Engineer: The target is a YbaB/EbfC family DNA-binding protein from Nocardia: MTEDLDRLAHRVAELNAAVGEVRGTSYSPDGSVHIEVDIYGAITRLRLNEFAMEHGPERFAELIIDCHDRAHAAAVIDARSAYESVRAQQDSRGIR

The starting antibody Fv is: VH: QVQLVQSGAEVKKPGASVKVSCKAFGYTFTGSSIHWVRQAPGQGLEWVGWIFPHDGFTRYAQKFQGRVTMTRDTSISTAYMELSRLRSDDTAVYYCARPSGSTPGGLDSWGQGTMVTVSS VL: DIQMTQSPSSVSASVGDRVTIACQASQYVIYFVNWYQQRPGKAPQLLIYKASRLHSGVPSRFSGSGSGTDFTLTINSLQPEDFATYYCQQQVSQPNTFGGGTKLEIK

Here is the predicted structure of the unmutated complex.
Amino acid sequence: MTEDLDRLAHRVAELNAAVGEVRGTSYSPDGSVHIEVDIYGAITRLRLNEFAMEHGPERFAELIIDCHDRAHAAAVIDARSAYESVRAQQDSRGIR
Amino acid sequence: QVQLVQSGAEVKKPGASVKVSCKAFGYTFTGSSIHWVRQAPGQGLEWVGWIFPHDGFTRYAQKFQGRVTMTRDTSISTAYMELSRLRSDDTAVYYCARPSGSTPGGLDSWGQGTMVTVSS
Amino acid sequence: DIQMTQSPSSVSASVGDRVTIACQASQYVIYFVNWYQQRPGKAPQLLIYKASRLHSGVPSRFSGSGSGTDFTLTINSLQPEDFATYYCQQQVSQPNTFGGGTKLEIK
Repeated sequence: MTEDLDRLAHRVAELNAAVGEVRGTSYSPDGSVHIEVDIYGAITRLRLNEFAMEHGPERFAELIIDCHDRAHAAAVIDARSAYESVRAQQDSRGIR
Repeated sequence: QVQLVQSGAEVKKPGASVKVSCKAFGYTFTGSSIHWVRQAPGQGLEWVGWIFPHDGFTRYAQKFQGRVTMTRDTSISTAYMELSRLRSDDTAVYYCARPSGSTPGGLDSWGQGTMVTVSS
Repeated sequence: DIQMTQSPSSVSASVGDRVTIACQASQYVIYFVNWYQQRPGKAPQLLIYKASRLHSGVPSRFSGSGSGTDFTLTINSLQPEDFATYYCQQQVSQPNTFGGGTKLEIK
């Protein structure tokens, strides 16, 4: 019982650490916007090319919104991959 | 009117390099990325990479990392793709394309393509 | 890399038919999927971006739908000029992979 709970706690901690480190990044298709986010979609880095304003403010805002959406989707994809990878390693060790 | 004009067909031997050019007209060259996409005879489209001409920043598909170099010369509004250590399976039409300037998203302007043939 | 699986690989149809082409992403791509038409010997041309937005100048008989992983391109009332190969492409993750293509042939 106690040994099983300790193994479970360790597995959960490994999974949480792997997922929590993930960052998603994206560039707009034209390259003028670069956004990095965490798995919750919080922006951890934002870079704008100095000529990004050539699109006008409405199109520039759309580029930023789309780029943020892409970055967040990428973070979710990478988080799933990280989770599945650690899960597989844990299962391999448990089966041994 | 947006136009991308590419250099002419190339015939190369295995192990050589090829450099394809893509000259841009009708828009601010430094304000939009250039994507490179190839298509082997009878096959589908394959994304190679892209360059942002303003600062020269590039990203390549992992398959081509270490063999492809994308550059540009902003004084003549021209992008380049160089592929080294050519193999027969690099035989393809190579396209440059840029994303929509009016609706950021898909690649709305394409060059005419450059046939690169790699044969012994 | 995100794989984009198109089906069918080819389809035969008659002028006036309705044709539907499917594209499935191996990962969630929200709605960042583009569709292209390629006529023989020509460069691809953009039809649809962001899953459902019609590119300027594209006839209204073309439409796109879907989100997440499953996307469709529909051609209503097929015309002779629509016989071409169609490709989907995702724009969430690099490389921005294309589907394998669907060749639309005259019946």

How does it sit?

Analyst: Every structure and binding effect here comes from computation, not experiment. H: and L: mark heavy and light chain residues, numbered sequentially along each chain; target residues have no prefix.

The heavy chain surrounds a target loop. H:S33 hydrogen-bonds to the backbones of P29 and D30, H:P99 rests on P29, and H:W50 and H:F57 meet neighboring Y27. The light chain follows a helix, where L:K50 forms salt bridges with E62 and D66, and L:R53 with E62.

Engineer: What does H:F52H + L:F32D do?

Analyst: It brings a large predicted loss. In the baseline, H:F52 lies against G31 and N49, and L:F32 against D66, D69 and R70. The variant has no reliable pose. Aspartate may be repelled by the two acids, but the substitutions' effects cannot be separated.

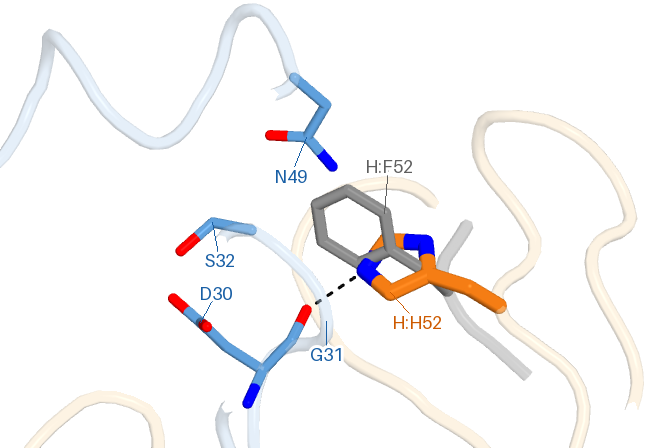
H:F52H near D30, G31 and N49, with the old side chain gray, the new one orange and target residues blue. Here and below, any dashes link polar atoms that lie close in one sampled model; the text follows the consensus of the predictions, so the two can differ.

Engineer: And H:S102Y, in CDR-H3?

Analyst: The prediction is essentially unchanged. Both residues bond to R59 through their backbone, which may be why the side chain matters little. H:G101 adds a similar bond without evident benefit.

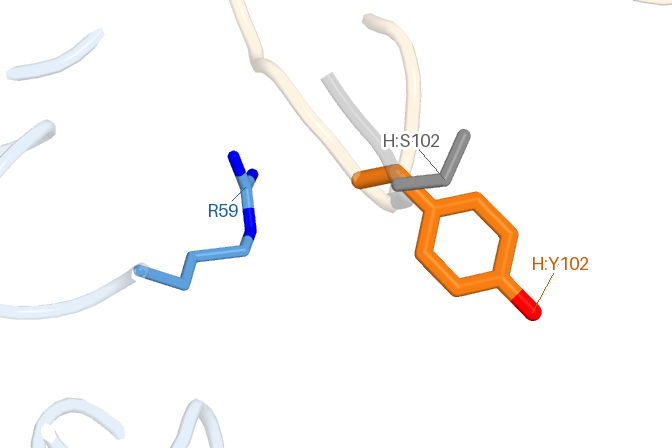
H:S102Y beside target R59.

Engineer: How about L:I30H + L:V92Y?

Analyst: That variant is far less likely to bind, by the model. Originally L:I30 touches D69 and A73, and L:V92 touches A73. More polar side chains may suit that alanine poorly, though there is no dependable structure to check.

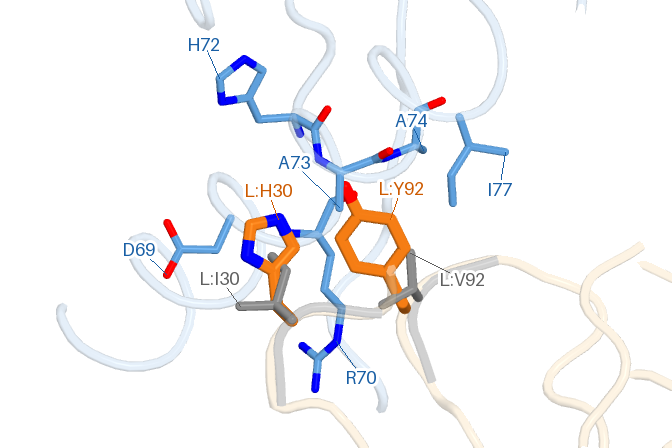
L:I30H + L:V92Y overlaid on the earlier pose, near D69, A73 and I77.

Engineer: What happens with H:S33K, in CDR-H1?

Analyst: It underperforms badly in silico. Serine sits within bonding distance of the P29 and D30 backbones, where a long lysine probably lacks room. The variant cannot be placed with confidence.

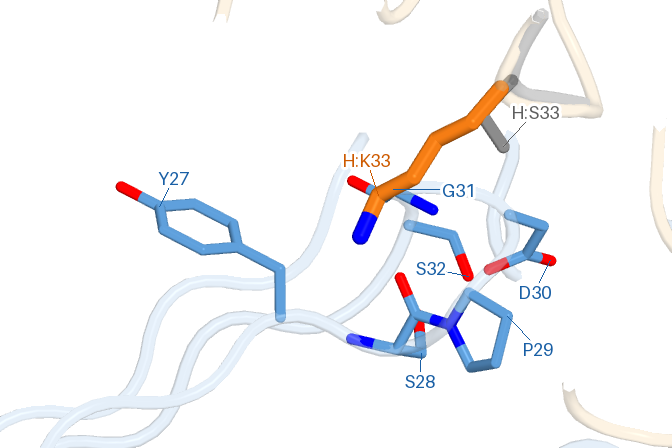
H:S33K overlaid on the earlier pose, beside target Y27 through S32.

Engineer: And H:S33N + L:F32L?

Analyst: This comes out far behind in the prediction. Its pose is uncertain, and it alters both the serine at the loop and the ring against the helix, so either could be responsible.

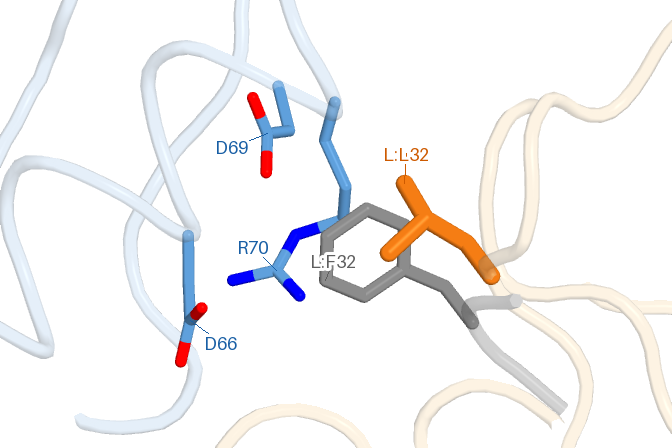
L:F32L with target D66, D69 and R70.

Engineer: What about H:G31H + H:H54N?

Analyst: It is a better predicted binder and becomes the baseline. H:G31 only grazes D30, whereas histidine reaches F51. In CDR-H2, H:N54 trades packing on E50 for a hydrogen bond to N49, and H:F52 also gains contact with F51. Covering that aromatic ring plausibly helps, though neither substitution is isolated.

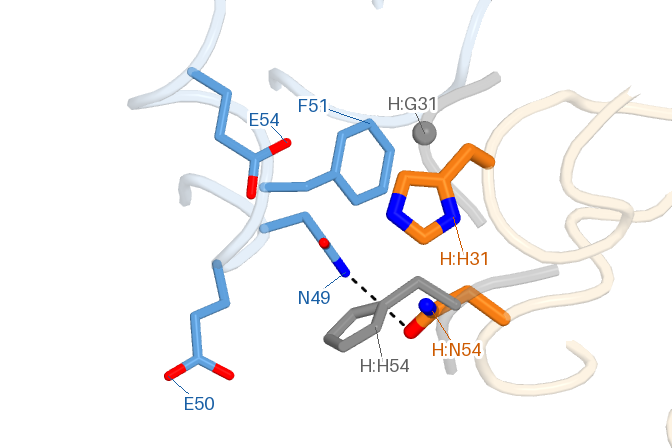
H:G31H + H:H54N near N49, E50, F51 and E54.

Engineer: How does H:T103R + L:R53E fare?

Analyst: It underperforms in silico. H:T103 skims P29 and R59, while arginine there forms a salt bridge with E62. However, L:R53's bridge to E62 disappears. Placing glutamate near an acidic surface may cost more than the new pairing returns.

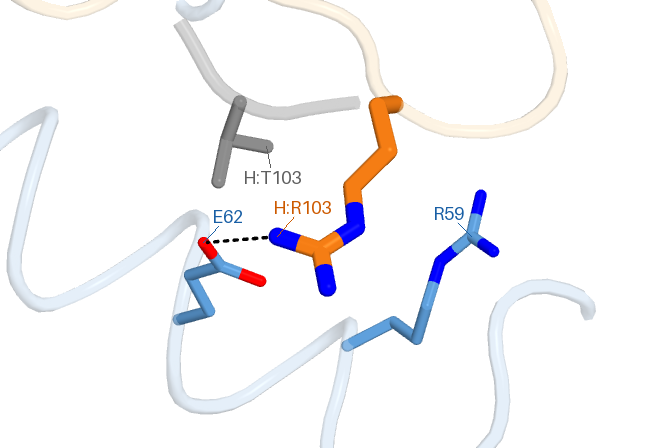
H:T103R near R59 and E62, with the old binder overlaid on the new pose.

Engineer: And H:H31D + H:T103G?

Analyst: The predicted loss is large. No trustworthy pose emerges. Aspartate probably covers F51 less well than histidine, and glycine may loosen CDR-H3, but their shares are unknown.

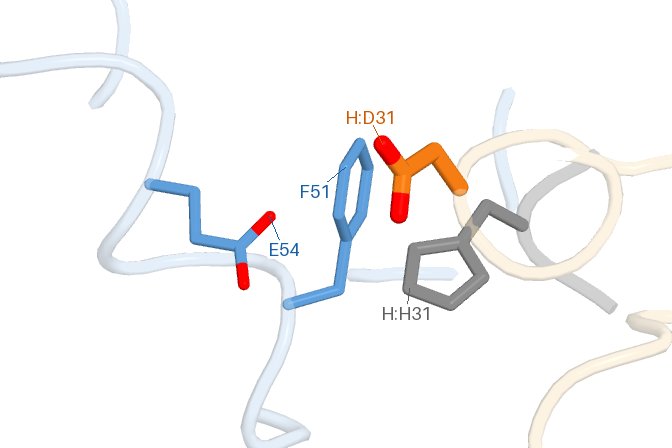
H:H31D beside target F51 and E54.

Engineer: What of H:W50M + L:I30Y?

Analyst: It is about level in the prediction, so the baseline stays. Methionine gives up tryptophan's contact with Y27, which H:F52 picks up while leaving F51. Tyrosine keeps A73 but not D69, and L:K50 loses E62. New contacts, including H:N54 against F51, may offset the losses.

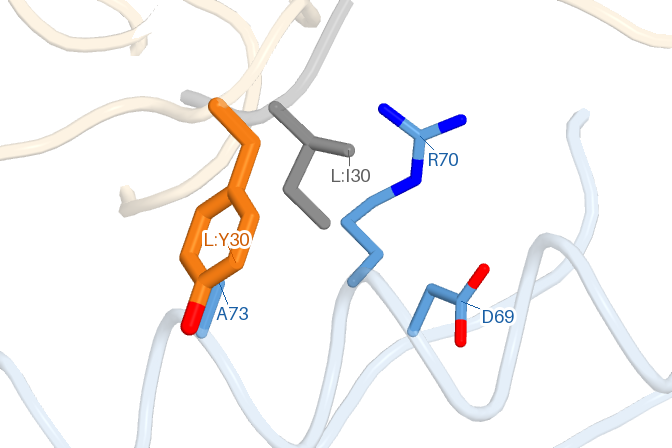
L:I30Y with target D69, R70 and A73.

Engineer: What does H:F52L do in CDR-H2?

Analyst: It outperforms the baseline in silico and is carried forward. Phenylalanine touches D30, G31, N49 and F51; leucine keeps only G31 and F51, and L:V92 eases off A73. The contacts do not explain the gain, although a smaller hydrophobic group might fit more comfortably.

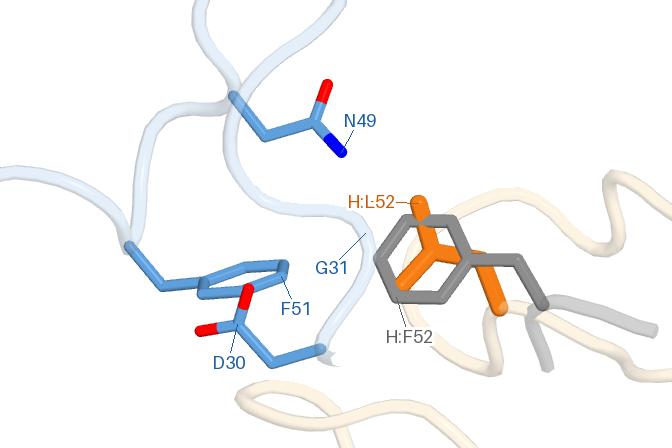
H:F52L among target D30, G31, N49 and F51.

Engineer: And nearby H:N54G?

Analyst: Predicted binding stays about the same, and asparagine is retained. In this baseline it only brushes F51, so glycine, with no steady contact, seems to give up little.

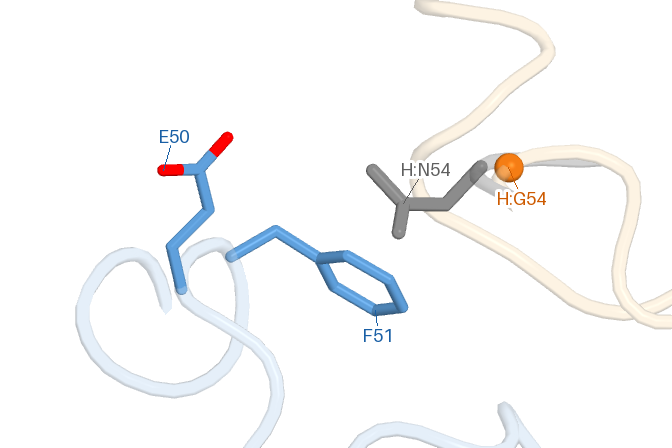
H:N54G near target E50 and F51.

Engineer: How about L:K50Y, in CDR-L2?

Analyst: That makes a poorer predicted binder. Tyrosine packs against D66 and hydrogen-bonds to it, but lysine's salt bridges with E62 and D66 are gone, as is L:R53's with E62. This acidic patch appears to prefer a positive charge.

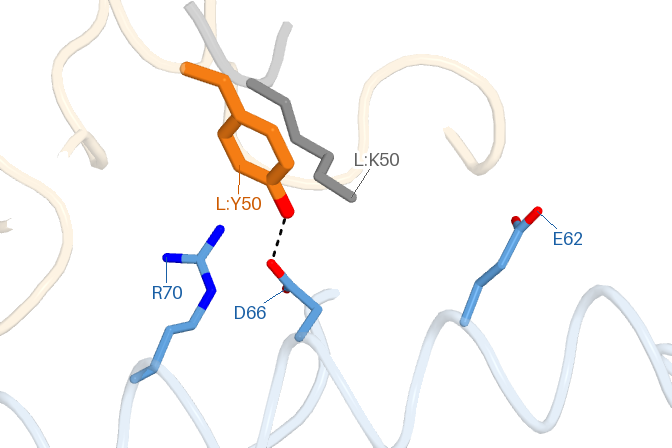
L:K50Y with target E62, D66 and R70.

Engineer: And L:Y31L + L:F32V, in CDR-L1?

Analyst: The pair comes out behind in the prediction. Leucine loses tyrosine's faint contacts with D66 and D69, and valine keeps only R70 of phenylalanine's partners. Both salt bridges to E62 also go. Valine may be too short to span the helix face, though it is not changed alone.

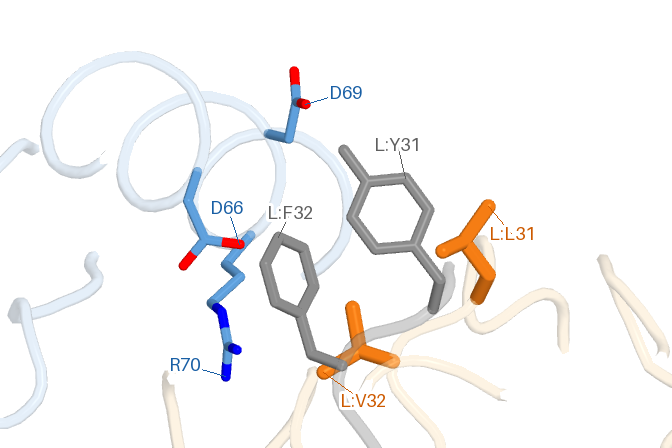
L:Y31L + L:F32V beside D66, D69 and R70.

Engineer: What does H:S33K do on the current baseline?

Analyst: By the model, it is much less likely to bind. Lysine reaches Y27 and makes a backbone bond with P29, but serine's side-chain bond to P29 and its contacts with D30 vanish. Light chain contacts shift too, suggesting that accommodating lysine displaces the binder.

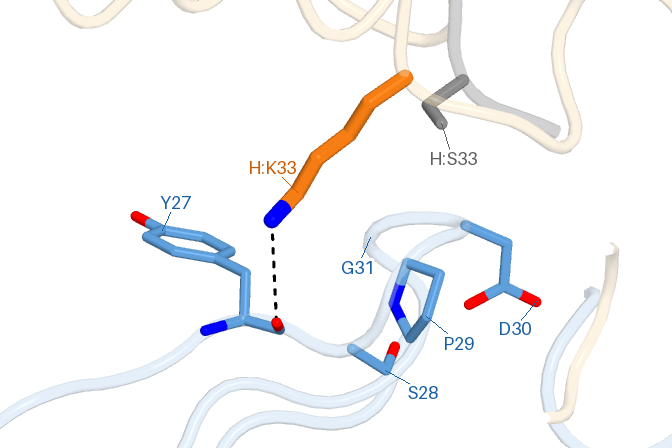
H:S33K alongside target Y27 through G31.

Engineer: And H:T30W, in CDR-H1?

Analyst: It gives a predicted loss. Threonine scarcely meets F51, and tryptophan only grazes D30 and F51, so the contacts offer no clear reason.

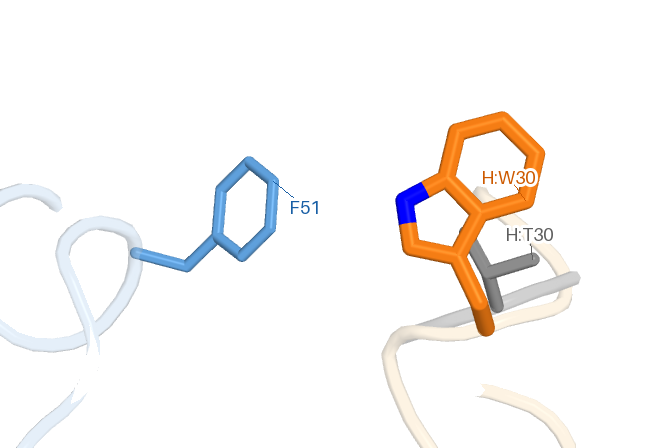
H:T30W near F51, with the old binder overlaid on the new pose.

Engineer: What about H:P99Y + L:K50Y?

Analyst: It is a far poorer predicted binder. In CDR-H3, tyrosine keeps proline's contact with P29, drops D30 and bonds to R70. L:Y50 replaces salt bridges with hydrogen bonds to D66 and R70. Since L:K50Y alone costs less, replacing the compact, rigid proline probably adds harm.

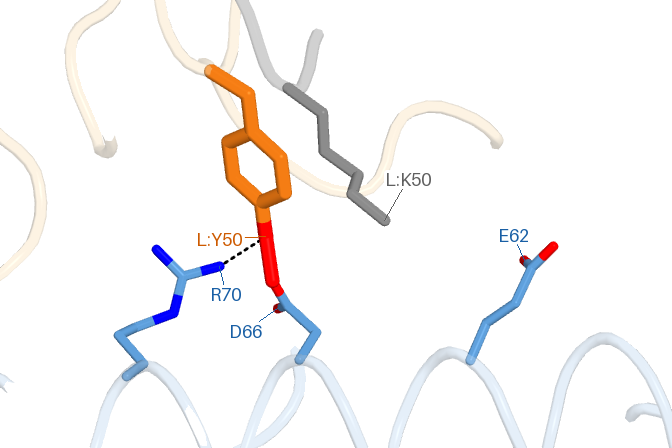
L:K50Y near target E62, D66 and R70.

Engineer: And L:V92F, in CDR-L3?

Analyst: It comes out far ahead in the prediction and becomes the baseline. Valine hardly reaches S26, R70 and A73, whereas phenylalanine lies across R70, A73, A74 and I77. The small alanines likely leave a hydrophobic shelf for the ring. L:Q91 also gains P29 and H:S100 bonds to R59, while L:Q27 leaves I77 and L:F32 leaves D69.

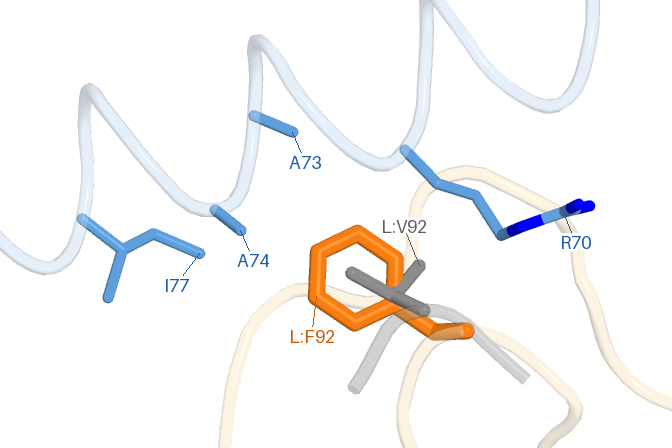
L:V92F with target R70, A73, A74 and I77.

Engineer: Which design is best overall?

Analyst: The one carrying H:G31H + H:F52L + H:H54N + L:V92F, a far better predicted binder than the start, with a confidently modelled interface: VH: QVQLVQSGAEVKKPGASVKVSCKAFGYTFTHSSIHWVRQAPGQGLEWVGWILPNDGFTRYAQKFQGRVTMTRDTSISTAYMELSRLRSDDTAVYYCARPSGSTPGGLDSWGQGTMVTVSS VL: DIQMTQSPSSVSASVGDRVTIACQASQYVIYFVNWYQQRPGKAPQLLIYKASRLHSGVPSRFSGSGSGTDFTLTINSLQPEDFATYYCQQQFSQPNTFGGGTKLEIK

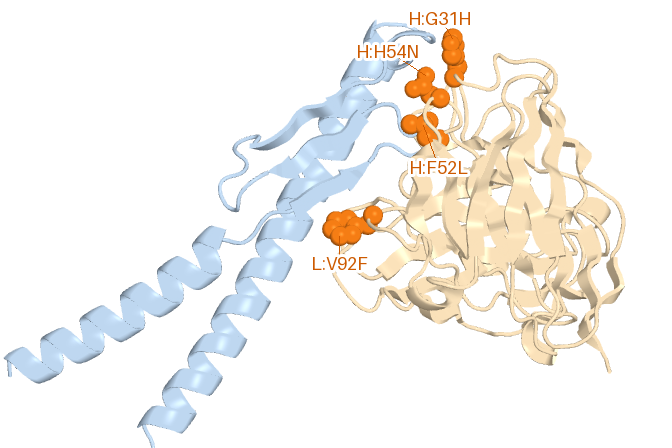
The final complex, with the target pale blue, the binder pale orange and side chains that differ from the start as orange spheres.

Engineer: So what does this target want from a binder?

Analyst: At the P29 and D30 loop, the predictions favor compact residues: serine at H:33 for hydrogen bonding and proline at H:99 for packing. Around F51, they favor leucine at H:52 and probably histidine at H:31, which also bonds to E54 in the final model. Along the helix, they favor positive charges at L:50 and probably L:53, facing E62 and D66, and phenylalanine at L:92 over A73, A74 and I77. L:F32 looks worth keeping, though it only changes in pairs.

H:54 and H:102 appear more tolerant. The predictions argue against lysine at H:33, tryptophan at H:30 and tyrosine at L:50 and, less directly, against acidic side chains facing the target's own acids.